Researcher: What surface does the binder cover? The target is a carrier domain-containing protein from Pseudonocardiaceae, and the binder is an antibody Fv.

Target: MAAPTRDEVFAVLKEQVLAVAPDLDPVAVVPGASMAELGVDSLDRVDVVVAAVEALGVDAPLHGLGRAANLGELTELLRAGVAP

Starting design: VH: DVQLQESGPSLVKPSQTLSLTCSVTGDTRLVFLLSWIRKFPGNRLEYMGYVNYEDETKYNPSLKSRISITRDTSKNQYYLDLNSVTTEDTATYYCANGTLEYWGQGTLVTVSA VL: DIVLTQSPATLSVTPGNSVSLSCRASQSVGTKLHWYQQKSHESPRLLIKAASTLQSGIPSRFSGSGSGTDFTLSINSVETEDFGMYFCQQRGGFPLTFGGGTKLEIK

Co-folded model of the target and the binder:
Amino acid sequence: MAAPTRDEVFAVLKEQVLAVAPDLDPVAVVPGASMAELGVDSLDRVDVVVAAVEALGVDAPLHGLGRAANLGELTELLRAGVAP
Amino acid sequence: DVQLQESGPSLVKPSQTLSLTCSVTGDTRLVFLLSWIRKFPGNRLEYMGYVNYEDETKYNPSLKSRISITRDTSKNQYYLDLNSVTTEDTATYYCANGTLEYWGQGTLVTVSA
Amino acid sequence: DIVLTQSPATLSVTPGNSVSLSCRASQSVGTKLHWYQQKSHESPRLLIKAASTLQSGIPSRFSGSGSGTDFTLSINSVETEDFGMYFCQQRGGFPLTFGGGTKLEIK
Repeated sequence: MAAPTRDEVFAVLKEQVLAVAPDLDPVAVVPGASMAELGVDSLDRVDVVVAAVEALGVDAPLHGLGRAANLGELTELLRAGVAP
Repeated sequence: DVQLQESGPSLVKPSQTLSLTCSVTGDTRLVFLLSWIRKFPGNRLEYMGYVNYEDETKYNPSLKSRISITRDTSKNQYYLDLNSVTTEDTATYYCANGTLEYWGQGTLVTVSA
Repeated sequence: DIVLTQSPATLSVTPGNSVSLSCRASQSVGTKLHWYQQKSHESPRLLIKAASTLQSGIPSRFSGSGSGTDFTLSINSVETEDFGMYFCQQRGGFPLTFGGGTKLEIK
């Protein structure tokens, strides 16, 4: 059983962000950015987190994931949920 | 698993404020934001709006600033206030989580003189 | 607002037969279209997320397809517990909107 790397998890997360906000410049989607700063509204942020959780097979509670300060923190929270 | 339960009056007079509470139990971490939805007679559903864990709100423009959604995190409770109601506000009111996967049982509110 | 038009309004079926329910959006919602079942005196139950993703605990006889503006919910070999209302719901734009529903009833 291979645990995903940080880069693999971030790539999944970035794909989901661009899926809900296809007009975003992919270069702007970096670990230091937050979905709020990128203009992703609260409902779309829920969709991103849920889709990432499903794609990665994460068991972590969705509530805790929504409090990450930026995509990098969210990546680490998601990664921790995959690697029990 | 999370459980949501609406509570409040079943009868409200026109021009009054309709006030409802959504109580959340179980895994409250599954509620990233809380939505209110209503179902009119005749099976039409209307999304009313939400409040999230940072107290940001967004409301359906159809409610013309009559709506306020708030929360009390110490009680795991969320509140809907709808001002200046008319008989057209008669509906079954639901609360639901942000993905609309978990819904309360709904509460019928009748607006009648 | 994005309008979702469901057809037919009522669908009568003999258990064991298969049916398809249509949902059409007034503008593209991509795949951000969900399907709900609601039985009498119950709250809505999510069946299909994002046009085609079957939710945990939902029987495999349910499936969804479509993107953009045209979406279909299919039920293979309808069972008696499937009778009730079916709603589509979009998250492609705010406010979130629902279709008018299709009533599935016994023939």

Modeller: It covers a helix bearing both hydrophobic and charged side chains, plus a neighbouring loop. All structures and outcomes here are computed, with no experimental check. H: and L: mark the antibody's heavy and light chains, each numbered sequentially; unprefixed residues are the target's.

Researcher: Taking the starting design as the baseline, what do H:Val31 to Tyr and H:Tyr50 to Leu do?

Modeller: This mutant is expected to be a weaker binder. The tyrosine at H:50 rests against Ser42 and Leu43, which the shorter leucine only grazes, and H:Asn52 loses its hydrogen bond to Ser42. Neither residue at H:31 makes steady contact, so H:50 is the likelier cause.

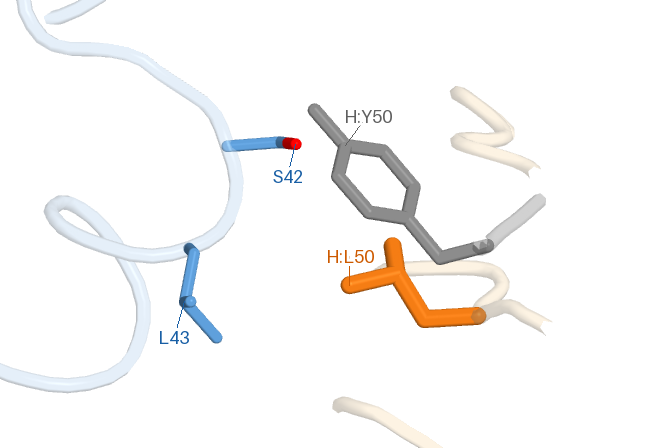
H:Tyr50 to Leu beside Ser42 and Leu43, with the old side chain gray, the new one orange and target residues blue. Here and below, any dashes link polar atoms that lie close in one sampled model; the text counts only contacts that most of the models share.

Researcher: And H:Tyr53 to Gln?

Modeller: We expect a stronger binder, and it becomes the baseline. The tyrosine's packing on Gly66 goes, while H:Arg29 gains contact with Leu62. The contacts do not clearly explain the improvement.

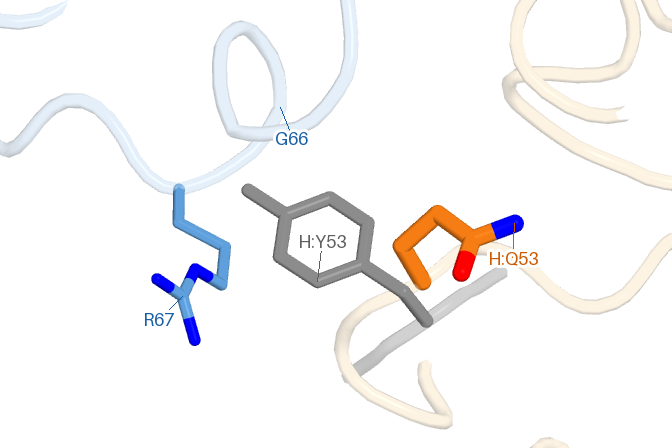
H:Tyr53 to Gln near Gly66 and Arg67.

Researcher: What about H:Phe32 to Gln, H:Leu33 to Tyr and H:Asn52 to Phe?

Modeller: Together they are expected to make a far weaker binder, with no reliable pose. In the baseline, H:Phe32 covers Val46, Val49 and Val50, H:Leu33 meets Ser42, Leu43 and Val46, and H:Asn52 hydrogen-bonds to Ser42. Polar glutamine probably suits the valines poorly, but the effects cannot be separated.

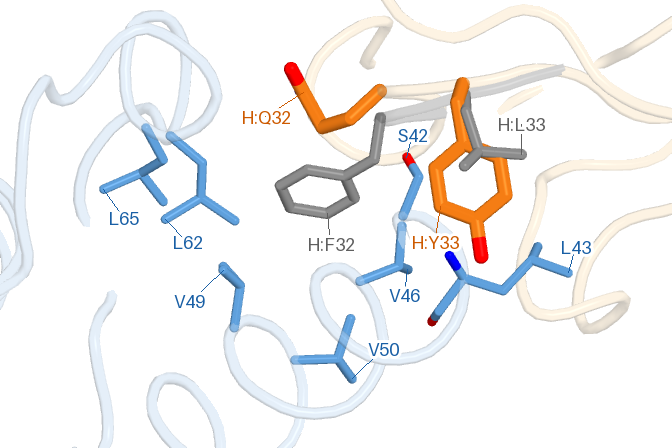
H:Leu33 to Tyr and H:Phe32 to Gln, overlaid on the earlier pose near Leu43, Val46, Val49 and Val50.

Researcher: How do H:Gly98 to Trp, L:Lys32 to Arg and L:Leu96 to Trp fare?

Modeller: A much weaker binder is expected, and its placement is uncertain. H:Gly98 and L:Leu96 both border Leu43, so two tryptophans may overcrowd it. Arginine keeps the charge with which L:Lys32 pairs with Asp44, though it may fit differently against Val20.

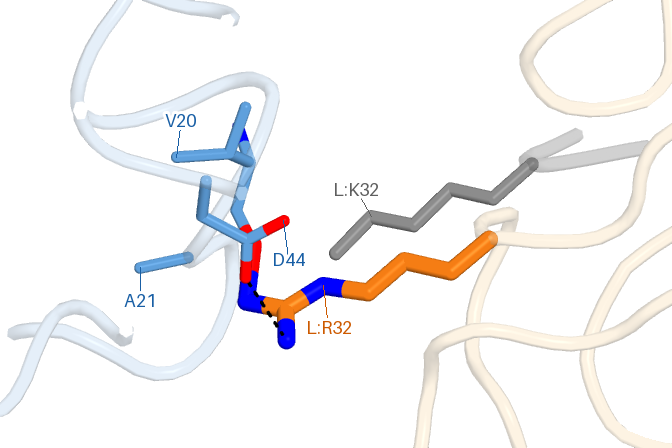
L:Lys32 to Arg near Val20, Ala21 and Asp44.

Researcher: What does H:Gly98 to Asp do?

Modeller: It is expected to bind about as well, so the baseline stays. Aspartate packs against Val46, which glycine only brushes, and L:Lys32 gains a salt bridge to Asp47. However, H:Arg29 lets go of Ala60, Pro61 and Leu62, so gains and losses may cancel.

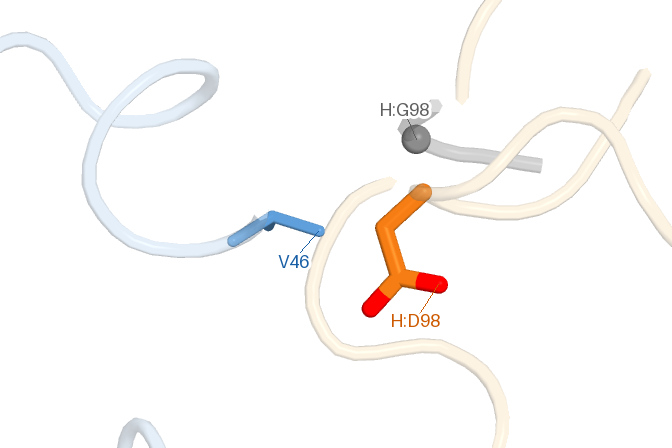
H:Gly98 to Asp beside Val46.

Researcher: And L:Arg91 to Ile?

Modeller: That substitution alone is expected to give a far weaker binder, without a dependable pose. Arginine forms a salt bridge with Asp47 and a hydrogen bond to the Leu43 backbone. Isoleucine's side chain can do neither, suggesting that this polar anchor matters greatly.

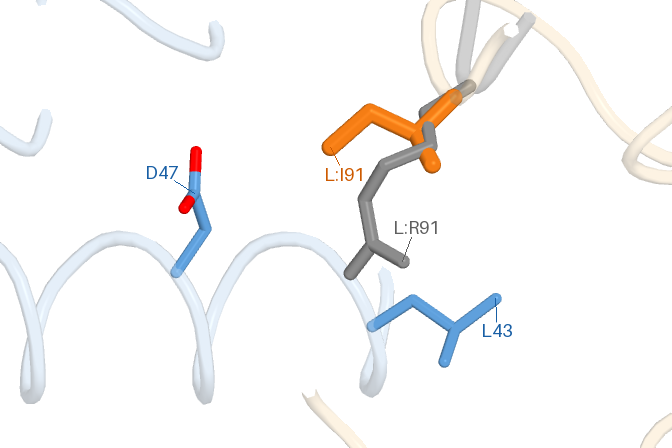
L:Arg91 to Ile near Leu43 and Asp47.

Researcher: What happens with H:Arg29 to Tyr and H:Lys58 to Tyr?

Modeller: The pair is expected to be a weaker binder. H:Tyr29 still reaches the loop, trading a backbone hydrogen bond at Ala60 for one at Val58, but loses Leu62. The salt bridge from H:58 to Asp41 disappears, and H:Glu101 nears the like-charged Glu54. Either substitution could be responsible.

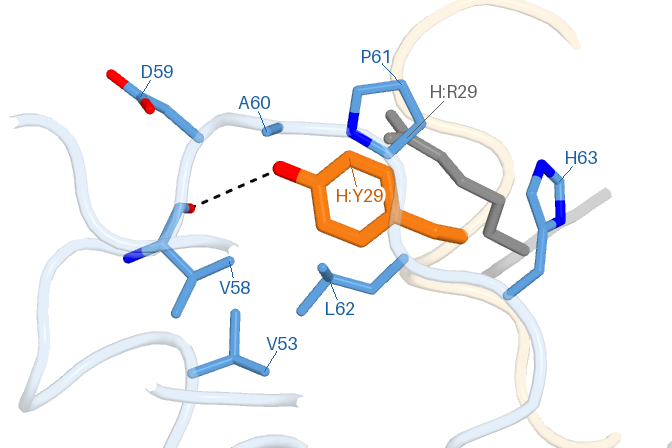
H:Arg29 to Tyr along the loop from Val58 to His63.

Researcher: Consider H:Leu33 to Phe, L:Arg91 to Ser and L:Phe94 to Leu.

Modeller: We expect a much weaker binder, with no trustworthy pose. All three original residues touch Leu43. Losing the arginine's pairing with Asp47 could suffice, as the isoleucine mutant suggests, so the other substitutions cannot be judged.

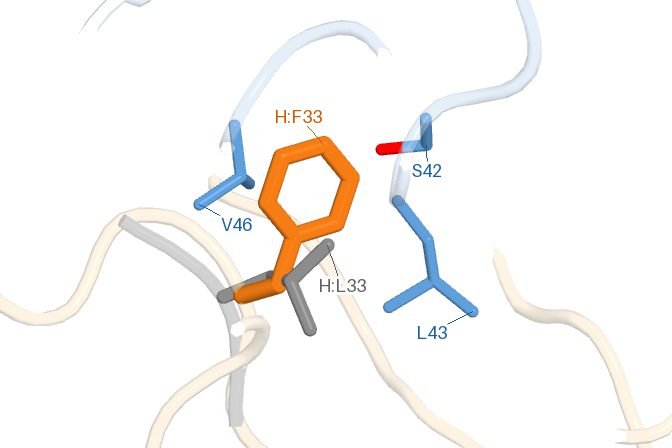
H:Leu33 to Phe, overlaid on the earlier pose near Ser42, Leu43 and Val46.

Researcher: How about H:Arg29 to Ile?

Modeller: Expected binding is essentially unchanged, and the baseline is kept. Isoleucine holds on to Leu62 but gives up Pro61 and the hydrogen bond to Ala60. Arginine seems dispensable at this position.

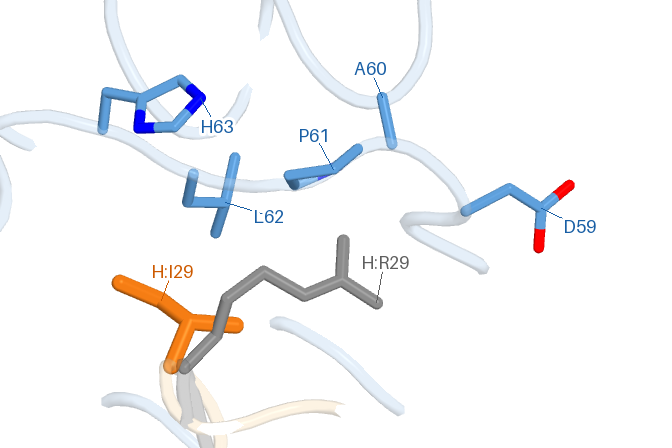
H:Arg29 to Ile near Ala60, Pro61 and Leu62.

Researcher: And H:Leu33 to Phe, H:Glu54 to Thr and L:Lys32 to Phe?

Modeller: This mutant is expected to be a far weaker binder and cannot be placed with confidence. Replacing L:Lys32 removes the charge facing Asp44, and a ring at H:33 may crowd Leu43 and Val46. H:Glu54 only skims Gly66 and Arg67, making it a less likely cause.

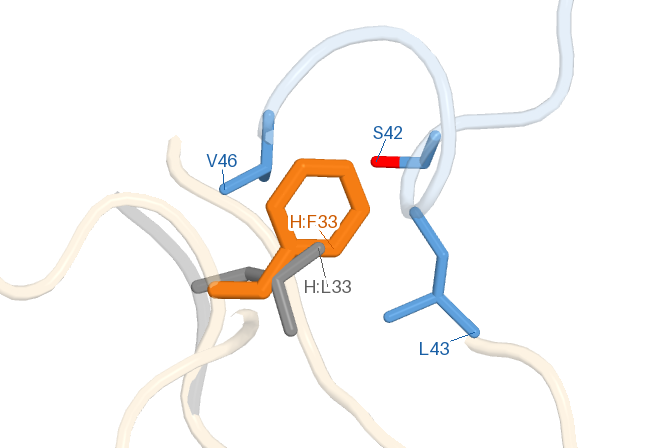
H:Leu33 to Phe, superimposed on the earlier pose beside Ser42, Leu43 and Val46.

Researcher: What do H:Arg29 to Thr and H:Leu30 to Arg give?

Modeller: They give what is expected to be a stronger binder, which becomes the baseline. H:Thr29 lies against Pro61, Leu62 and His63 and hydrogen-bonds to the Leu62 backbone. Where leucine had no steady contact, H:Arg30 touches Leu62 and bonds to the backbone of Val58 and Ala60. This fuller grip on the loop apparently outweighs losing the salt bridge from H:Lys58 to Asp41.

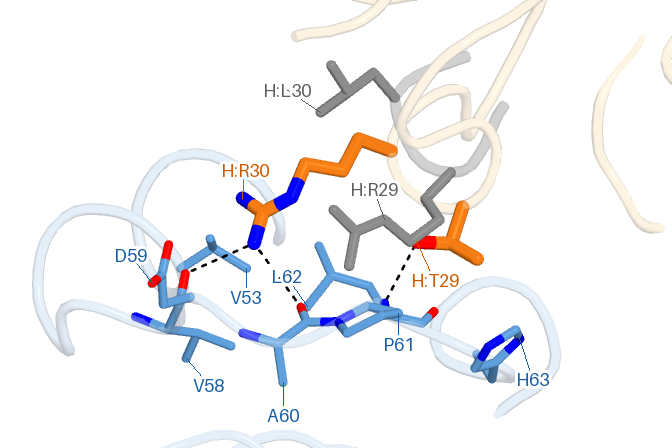
H:Arg29 to Thr and H:Leu30 to Arg along the loop from Val58 to His63.

Researcher: What does H:Gly98 to Asp do on this baseline?

Modeller: Here a weaker binder is expected. Aspartate again meets Val46, but the pose shifts. H:Tyr50 and H:Lys58 gain bonds to Asp41, while H:Thr29 releases Leu62 and H:Arg30 releases Val58. Loop contacts suffer both times, and this baseline may have more to lose.

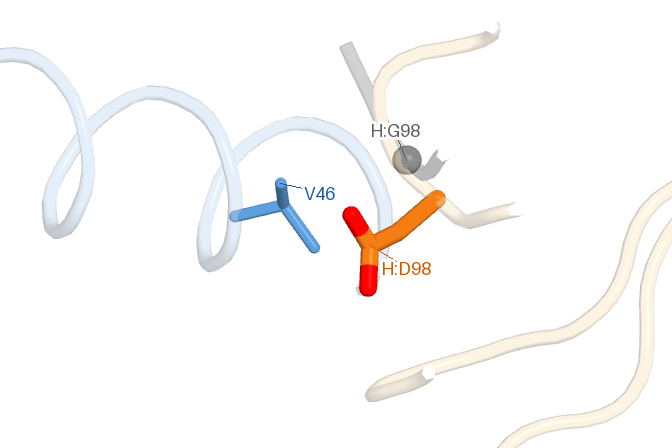
H:Gly98 to Asp next to Val46.

Researcher: And H:Arg30 to Ser?

Modeller: It is expected to be a weaker binder. Serine makes no lasting contact, even as H:Lys58 regains Asp41. This isolates H:30 and suggests that arginine's long reach to the backbone of Val58 and Ala60 contributes.

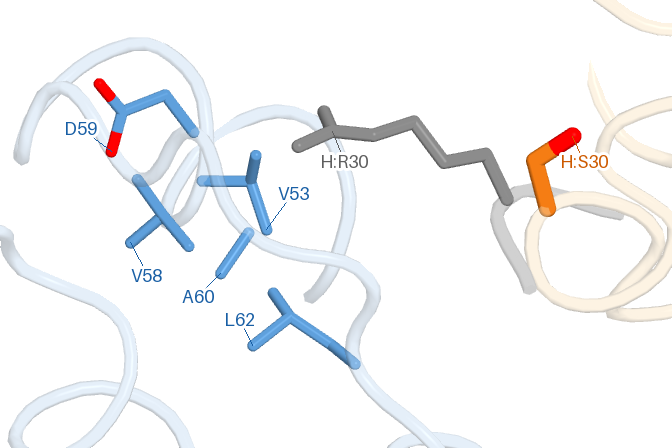
H:Arg30 to Ser near Val58, Ala60 and Leu62.

Researcher: What about H:Gln53 to Tyr, H:Thr57 to Ile and H:Leu100 to Ser?

Modeller: The expectation is a stronger binder, and this is the new baseline. In place of a backbone hydrogen bond to Arg67, H:Tyr53 nestles against Val46, Val49, Leu65 and Gly66, a broader contact than it had initially. H:Phe32 exchanges Val46 and Leu62 for Val53, and H:Tyr50 hydrogen-bonds to Ser42. H:57 and H:100 have no steady contacts before or after, but indirect effects remain possible.

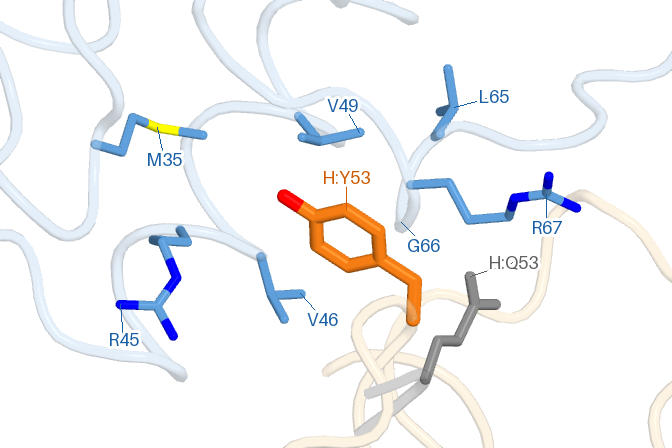
H:Gln53 to Tyr near Val46, Val49, Leu65, Gly66 and Arg67.

Researcher: How do H:Tyr50 to Arg, H:Glu54 to Ser and H:Thr99 to Ser compare?

Modeller: A far weaker binder is expected, with no credible pose. The substitutions remove the tyrosine serving Ser42 and Leu43 and the glutamate now paired with Arg45. Either loss could matter, whereas H:Thr99 hardly reaches Asp47.

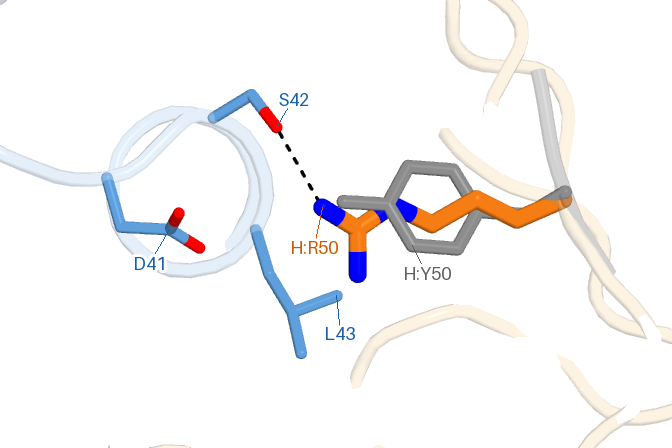
H:Tyr50 to Arg near Asp41, Ser42 and Leu43.

Researcher: And H:Thr99 to Pro?

Modeller: It is expected to be neither a stronger nor a weaker binder, so the baseline stands. Only a glancing contact with Asp47 disappears, which may explain the tolerance.

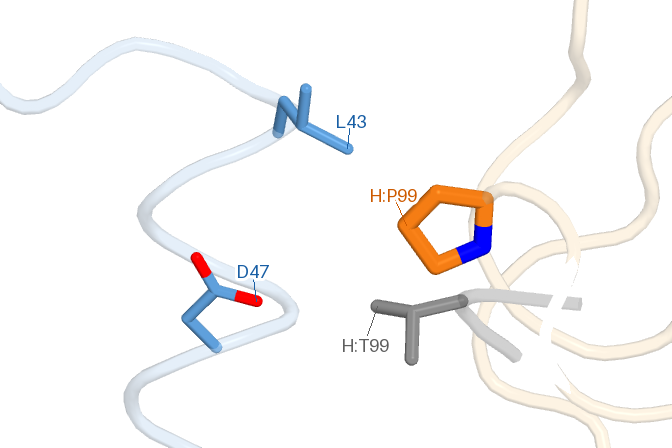
H:Thr99 to Pro near Leu43 and Asp47.

Researcher: What comes of H:Leu33 to Tyr with H:Tyr53 to Thr?

Modeller: We expect a much weaker binder. H:Tyr33 still meets Leu43 and Val46, but H:Thr53 keeps only a faint touch on Gly66. H:Phe32 loses Val53, and H:Asn52 loses Val46 and its bond to Ser42. Two new salt bridges elsewhere apparently do not compensate.

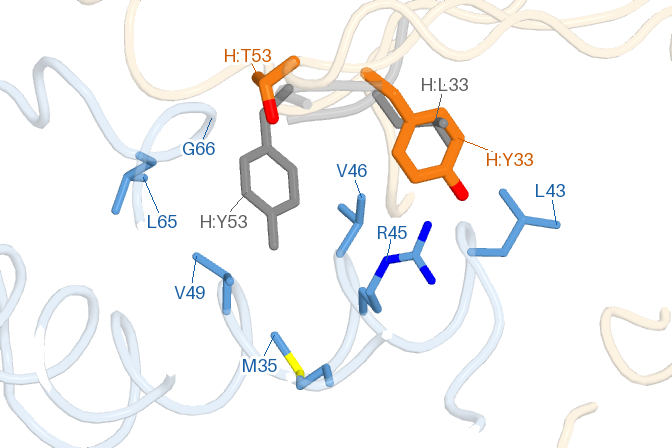
H:Tyr53 to Thr and H:Leu33 to Tyr near Leu43, Val46, Val49, Leu65 and Gly66.

Researcher: And H:Tyr53 to Leu?

Modeller: This is expected to be a weaker binder. Leucine makes none of the ring's contacts steadily, and H:Phe32 and H:Asn52 suffer the same losses as before. Hydrophobicity alone seems insufficient. Since glutamine beat tyrosine earlier, the ring's value probably depends on its setting.

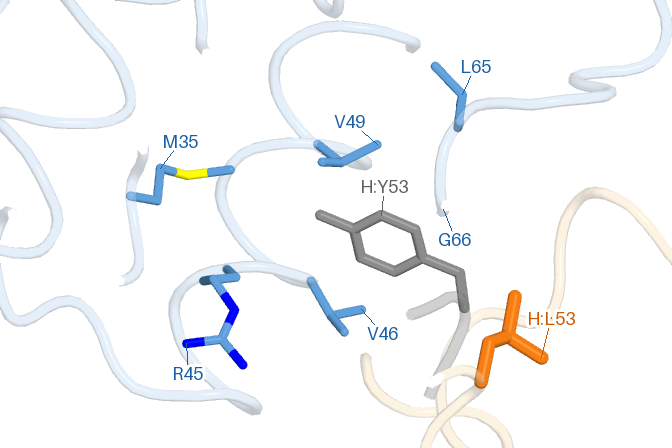
H:Tyr53 to Leu near Val46, Val49, Leu65 and Gly66.

Researcher: Which design is best overall?

Modeller: The one carrying H:Thr29, H:Arg30, H:Ile57 and H:Ser100, with H:Tyr53 restored. It is expected to be a far stronger binder than the starting design, and its interface is predicted with confidence.

Final design: VH: DVQLQESGPSLVKPSQTLSLTCSVTGDTTRVFLLSWIRKFPGNRLEYMGYVNYEDEIKYNPSLKSRISITRDTSKNQYYLDLNSVTTEDTATYYCANGTSEYWGQGTLVTVSA VL: DIVLTQSPATLSVTPGNSVSLSCRASQSVGTKLHWYQQKSHESPRLLIKAASTLQSGIPSRFSGSGSGTDFTLSINSVETEDFGMYFCQQRGGFPLTFGGGTKLEIK

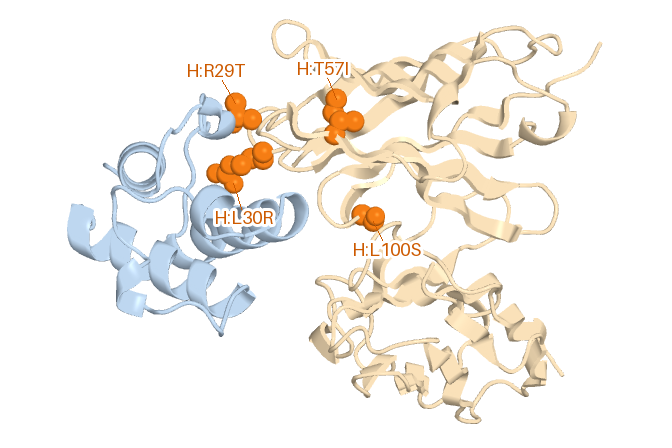
The whole final complex, with the target pale blue, the binder pale orange and side chains that differ from the start as orange spheres.

Researcher: What does this target want from a binder?

Modeller: The predictions favor positive side chains at the helix's acidic residues: L:Arg91 at Asp47 and, less directly tested, L:Lys32 at Asp44. H:Glu54 answers Arg45. The hydrophobic patch around Leu43, Val46, Val49 and Leu65 suits leucine at H:33 and aromatic rings at H:32 and, in this setting, H:53. Ser42 takes hydrogen bonds from H:Tyr50 and H:Asn52. The loop from Val58 to His63 favors backbone hydrogen bonding, supplied by compact H:Thr29 and long H:Arg30.

They argue against removing L:Arg91, shortening H:Arg30, or adding aspartate at H:98, which loosens the loop contacts. Aromatic rings at H:33 and replacements for H:Tyr50 also appear only in mutants expected to be weaker binders, though always alongside other substitutions.